# Designing a nanobody against a Caballeronia hydrogenase maturation factor

Target, a hydrogenase maturation factor from Caballeronia (possibly a single domain): MKRTYAYRGFSIVVETDAAIESSRKTTVGSTDGYFAIVQIATLEGEPITSPVRLTAFGERPFATEADTLMAGHSAGQRIIEDVLNADRDGQSDARK

Starting nanobody, numbered sequentially along its chain: EVQLQASGGGLVQAGGSLRLSCAASRSIFRNEARGWYRQAPGKQRELVASITSGGSTNYPDSVKGRFAISRDNAENTVYLQMNSLKPEDTAVYYCNTRLPDGVSFWGQGTQVTVSS

Modelled complex:
């Protein structure tokens, strides 16, 4: 699944990726969970970041697709806030 | 731009060494716990090194004594020194960062191939 969210002049593109690691293809239920793939783009759709993969704490998949989308949306907002703060702060040059 | 890119992979002979690096491009990754993982074809991704924000490290027995993780907070970069490499170490190596709210971010991987 893929969702796009507008935030402070950017688009947050969140794609869910079903986790099919060990067990699978059994009767019971859905997948072992989901991973998020997050990318920031302009409102015109031009990517401005590389995709970043998200997992829950402990490197596990998120339990539901809804949790995955919320985590991706939240992570995207943090990335955008960091981009905007870097512009305001004039991102300092990293010396060795 | 937001990157969490692992680099420094390549082809190396058994017994050789490689040093991987993972630079994070944004300040939101600064001072967070970091880890190195690997995934060989047909296998699950496994932890090979972790380092906390306070500098504490952890390694599985399979690499302990051969791999060393370190961090440079000024450069927002973590490193993995891999010594005494074995063919079994062949995999794609990934770095991550863990935020305090429990979400982990993963970068692109780098291929390490150890020939016998």
């Amino acid at each position: 699944m893929k969702r796009t969210y507008a935030y402070r002049g950017f688009s947050i593109v969140v794609e869910t990726d079903a986790a099919i690691e060990s067990s699978r293809k059994t009767t019971v239920g859905s997948t072992d969970g989901y991973f998020a793939i997050v990318q920031i783009a302009t409102l015109e759709g031009e990517p401005i970041t590389s995709p970043v993969r998200l997992t829950a704490f402990g490197e596990r998949p998120f339990a539901t697709e809804a949790d995955t989308l919320m985590a991706g949306h939240s992570a995207g907002q943090r990335i955008i806030e960091d981009v905007l703060n870097a512009d305001r702060d004039g991102q300092s040059d990293a010396r060795k | 731009e937001v990157q969490l890119q692992a680099s420094g992979g390549g082809l190396v002979q058994a017994g050789g060494s490689l040093r991987l690096s993972c630079a994070a491009s944004r300040s939101i990754f600064r001072n967070e716990a970091r880890g190195w993982y690997r995934q060989a074809p047909g296998k699950q991704r496994e932890l090979v090194a972790s380092i906390t924000s306070g500098g504490s490290t952890n390694y599985p027995d399979s690499v302990k004594g051969r791999f060393a993780i370190s961090r440079d907070n000024a450069e927002n970069t973590v490193y993995l020194q891999m010594n005494s490499l074995k063919p079994e170490d062949t995999a794609v190596y990934y770095c991550n960062t863990r935020l305090p709210d429990g979400v982990s971010f993963w970068g692109q991987g780098t291929q390490v191939t150890v020939s016998s």

All structures and binding effects here are computed rather than measured, and may be mistaken.

## F105W

F105W, in the binder's CDR3, is predicted to strengthen binding greatly. The starting design has no reliable placement on the target. In the mutant, W105 lies against target V52 and L54 on a strand and A75 and I79 on a helix. The larger indole ring probably covers this hydrophobic patch more fully than a phenyl ring can. The mutant becomes the running best.

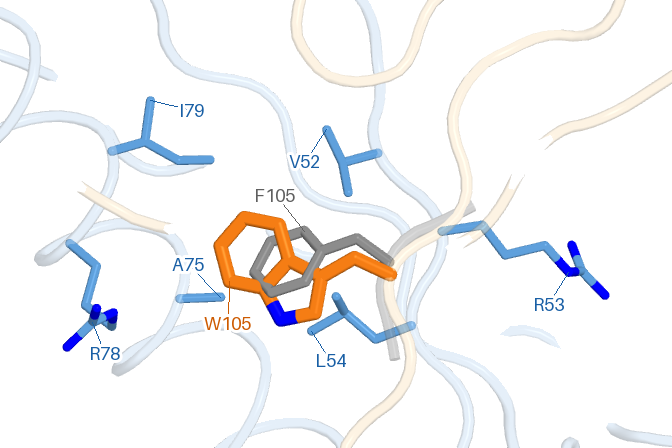
F105W near target V52, L54, A75 and I79, with the old side chain in gray, the new one in orange and target residues in blue. The close-ups each come from a single predicted structure, whose polar contacts are dashed; a bond that most other predictions lack is treated as absent in the text.

## I28P/S104I

The I28P/S104I mutant scores far below the running best and is discarded. Binder I28, in CDR1, had rested against the target helix at R78, I79 and D82, while S104, in CDR3, made a backbone hydrogen bond with target T55. The mutant cannot be placed with confidence. Proline may distort CDR1, or isoleucine may crowd the strand, but their effects cannot be separated.

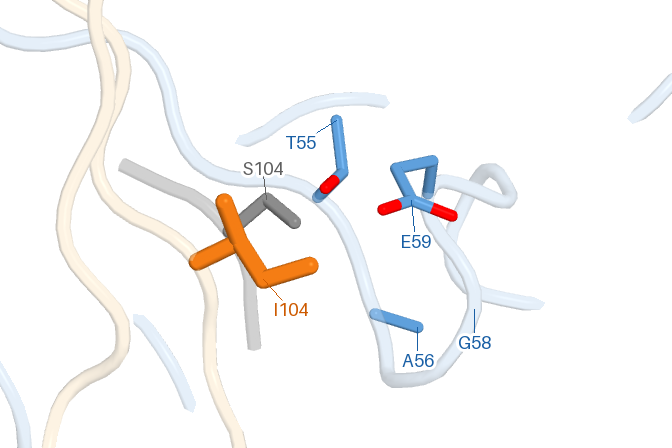
S104I beside target T55, A56, G58 and E59.

## S104D/W105F

Together, S104D and W105F are expected to reduce affinity sharply. No dependable binding mode remains, so neither change is kept. The mutant puts a charge beside target T55 and restores the starting phenylalanine, giving up the tryptophan that first settled the binder onto the hydrophobic patch.

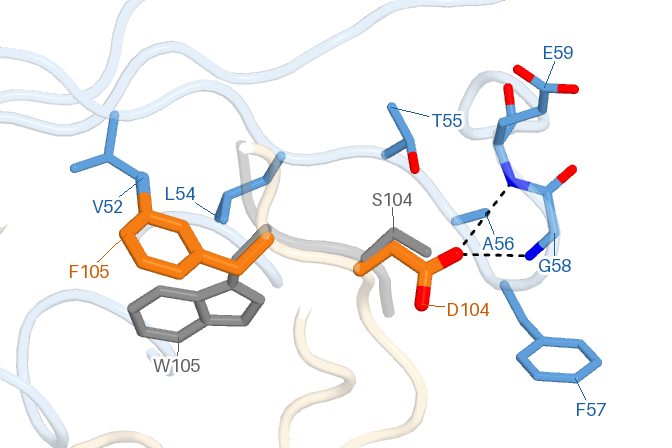
S104D and W105F near target V52, L54, T55 and E59.

## S27N/S104K

S27N/S104K is predicted to be strongly deleterious and is dropped. In the running best, binder S27 hydrogen-bonds to target D82 and S104 pairs with the backbone of target T55. With both serines enlarged, the binder's position becomes uncertain. Either site could be responsible.

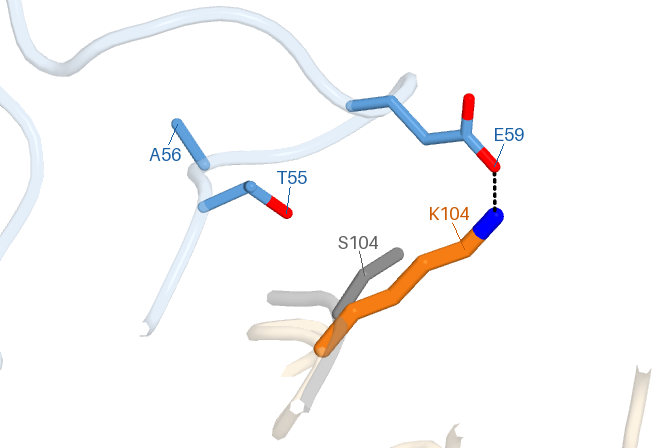
S104K beside target T55, A56 and E59.

## W105Q

On its own, W105Q is predicted to destabilize the complex severely, leaving no well-defined pose. Glutamine is smaller and more polar than tryptophan, and is probably a poor cover for target V52, L54, A75 and I79. The binder keeps W105.

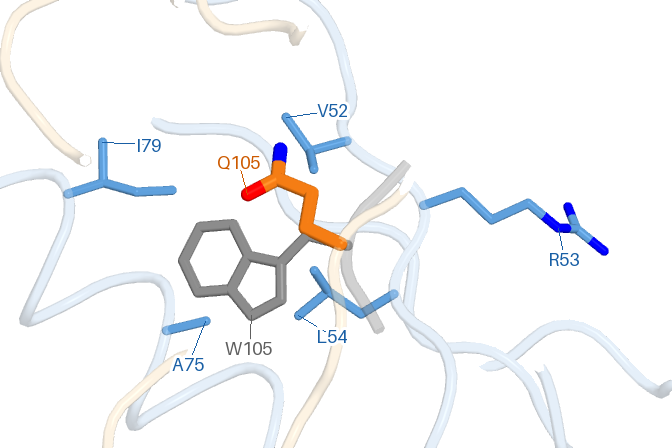
W105Q near target V52, L54, A75 and I79.

## G102L/S104R

G102L/S104R falls far below the running best and is set aside. Binder G102 and S104 had formed backbone hydrogen bonds with target F57 and T55, respectively, and the mutant no longer docks convincingly. Such bonds need the two main chains close together, which larger side chains may hinder.

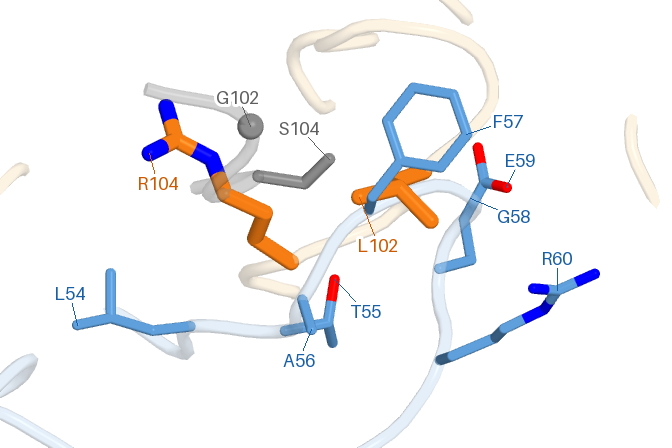
G102L and S104R laid onto the earlier design's pose, near target T55, F57, G58 and E59.

## G102I/S104Y

A large loss of affinity is expected for G102I/S104Y, which is also rejected. The same backbone partners, target F57 and T55, are at stake, and again no reliable pose emerges. Crowding or the loss of glycine's conformational freedom could explain this, though neither change is isolated.

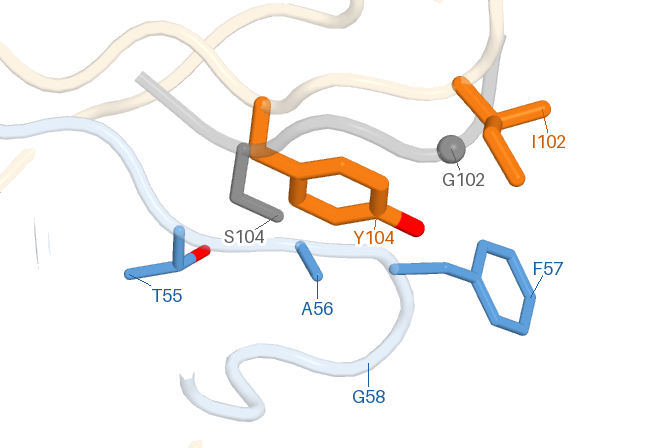
G102I and S104Y beside target T55, A56, F57 and G58.

## S104D

S104D alone is predicted to weaken binding, although the binder stays docked. D104 keeps the backbone bond with target T55 and adds hydrogen bonds to the backbone of target G58 and E59. Binder S27 also gains a backbone hydrogen bond to target D82.

These added contacts do not explain the decline. One possibility is the cost of partly burying a carboxylate near the acidic target E59. Because a pose survives here, its loss in S104D/W105F points to the phenylalanine. The running best retains S104.

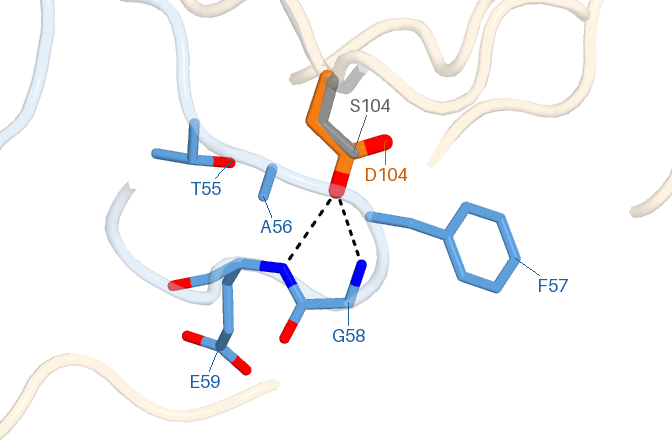
S104D beside target T55, G58 and E59.

## S27R/R98M

S27R/R98M is expected to enhance affinity. In CDR1, the serine's hydrogen bond to target D82 gives way to a salt bridge, and R27 lies against target D82 and A86. In CDR3, M98 contacts target F57 as the arginine did, while binder S104 gains a hydrogen bond to the backbone of target G58.

Arginine complements the acidic D82, and an uncharged methionine may suit the aromatic F57, so either change could contribute. Both are carried into the running best.

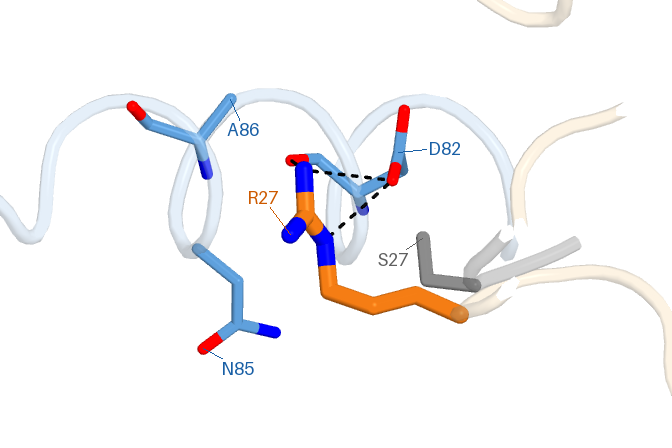
S27R near target D82, N85 and A86.

## L99D/W105N

The L99D/W105N mutant is predicted to bind far more weakly and is not retained. Binder L99 had only grazed target R78, whereas W105 lay against R78 as well as target V52, L54, A75 and I79. Aspartate might in principle pair with R78, but no trustworthy pose is found. Given the W105Q result, the small, polar asparagine is the likelier cause.

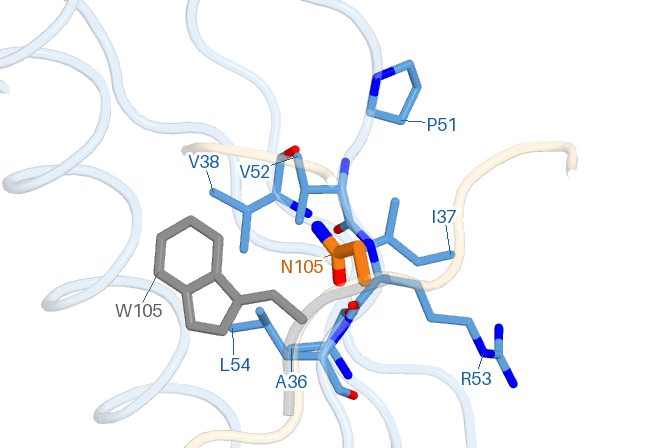
W105N laid onto the earlier design's pose, near target V38, P51, V52 and L54.

## S104R/W105F

For S104R/W105F, the prediction is a greatly destabilized complex with no settled geometry. Binder S104 had been hydrogen-bonded to the backbone of target T55, A56 and G58, an arrangement that a long arginine may disrupt. Phenylalanine again offers the hydrophobic patch less surface than tryptophan. Both changes are discarded.

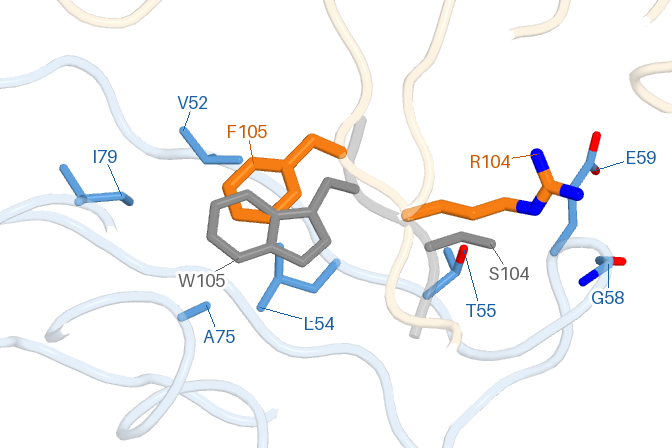
S104R and W105F near target V52, L54, T55, E59 and I79.

## M98V/W105L

M98V/W105L scores far below the running best, loses its defined pose and is dropped. Valine shortens the binder side chain that reached target F57. Leucine keeps position 105 hydrophobic but is much smaller than tryptophan. The result fits a need for size at 105, although M98V may share the responsibility.

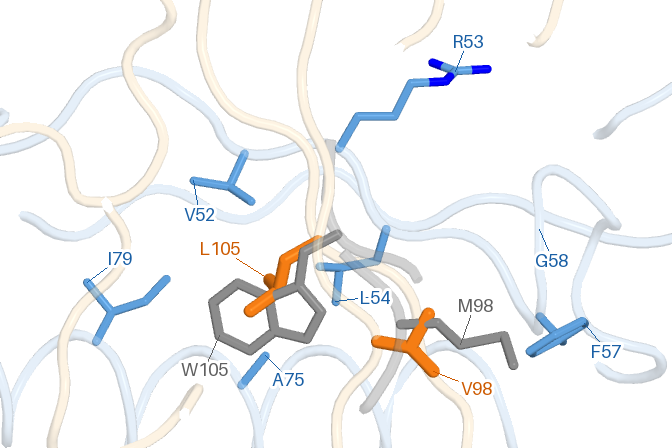
M98V and W105L near target V52, L54, F57, A75 and I79.

## W105K

The single change W105K is predicted to be highly deleterious, and the binder's placement becomes unreliable. Lysine replaces a broad ring with a narrow chain and brings positive charge toward a hydrophobic patch bordered by target R78. Both features probably count against it, and W105 stays.

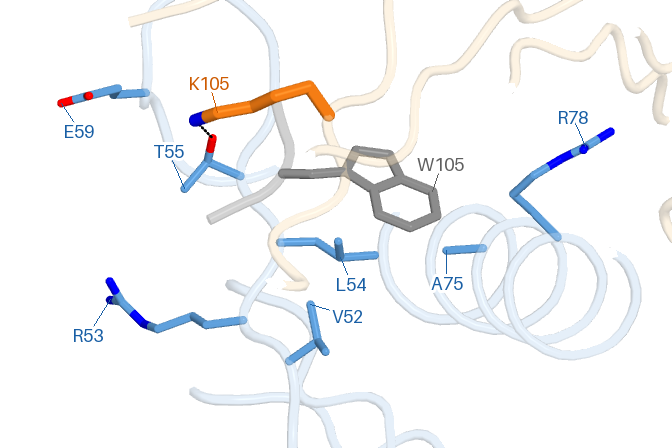
W105K near target V52, L54, A75 and R78.

## R27D/G102L

With R27D/G102L, affinity is expected to drop steeply, and neither change is adopted. Binder R27 had formed a salt bridge with target D82, which an aspartate would tend to repel. Leucine also replaces the glycine that bonded to the backbone of target F57. Either could account for the lack of a clear binding mode.

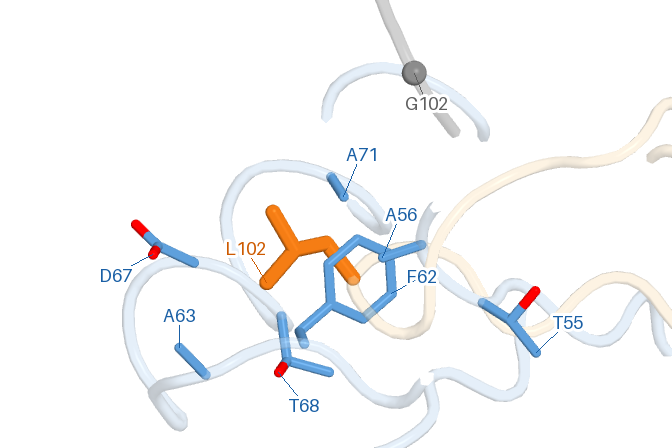
G102L laid onto the earlier design's pose, near target T55, A56, F62 and D67.

## E32G/L99M

E32G/L99M is predicted to stabilize the complex. Binder position 32, in CDR1, has no persistent target contact before or after, and M99 loses the leucine's marginal contact with target R78. The differences appear elsewhere: binder D101 gains a salt bridge with target R78, M98 meets target G58, and W105 no longer touches R78.

The benefit therefore seems indirect, perhaps a resettling of the loops, and cannot be assigned to either change. This mutant becomes the running best.

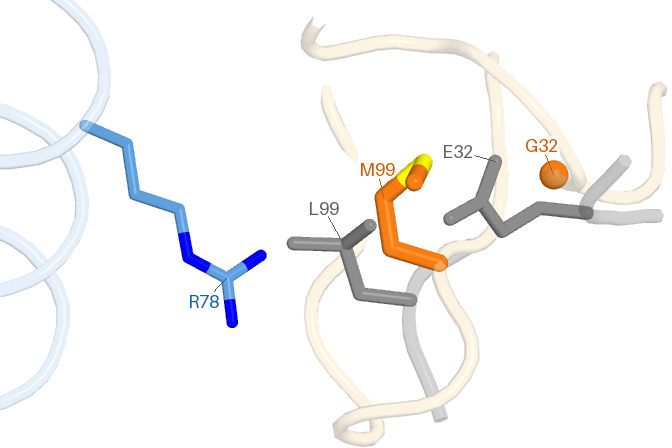
E32G and L99M, shown with target R78.

## R27L/D101Y

R27L/D101Y is predicted to weaken binding greatly and is rejected. Binder R27 now lies against target N85 in the running best, while D101 pairs with target R78. The mutant removes both charges and has no convincing pose. Tyrosine cannot form the salt bridge, a plausible cause, but leucine may also be ill suited to the polar helix surface.

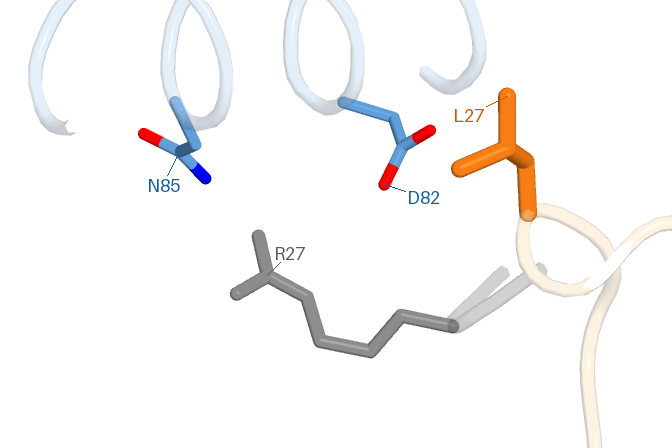
R27L laid onto the earlier design's pose, near target D82 and N85.

## What this target wants from a binder

The best design carries S27R/E32G/R98M/L99M/F105W, scores far above the start and has a confidently predicted interface.

Final nanobody: EVQLQASGGGLVQAGGSLRLSCAASRRIFRNGARGWYRQAPGKQRELVASITSGGSTNYPDSVKGRFAISRDNAENTVYLQMNSLKPEDTAVYYCNTMMPDGVSWWGQGTQVTVSS

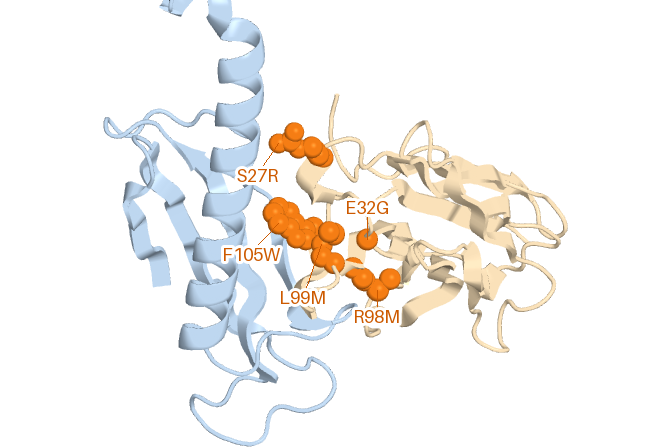
The final complex, with the target in pale blue, the binder in pale orange and side chains that differ from the start as orange spheres.

Above all, the predictions favor tryptophan at binder position 105, covering target V52, L54, A75 and I79. Phenylalanine, glutamine and lysine each fail to give a reliable pose as the only difference from a docked design. Mutants carrying leucine or asparagine there fare similarly, though they have second changes.

Next to this anchor, the models favor close backbone pairing along the target strand: binder G102 with target F57, S104 with T55, and framework W106 with R53. Glycine at 102 and serine at 104 are best retained. Aspartate at 104 is predicted to weaken binding, and every mutant with a bulky residue at either site scores poorly, although none isolates that change. Further modelled packing comes from binder V103 against target L54 and F62, M98 against G58, and W106 and Y37 against the G58–E59 loop.

On the target helix, the predictions favor complementary charges. Binder D101 pairs with target R78, and in the final model it is binder R26 that forms the salt bridge with target D82. Binder I28 also rests against D82, and R27 against target N85. The changes to avoid are those that shrink the anchor at 105 and, less certainly, those that crowd the paired backbones or remove or reverse the charges facing the helix.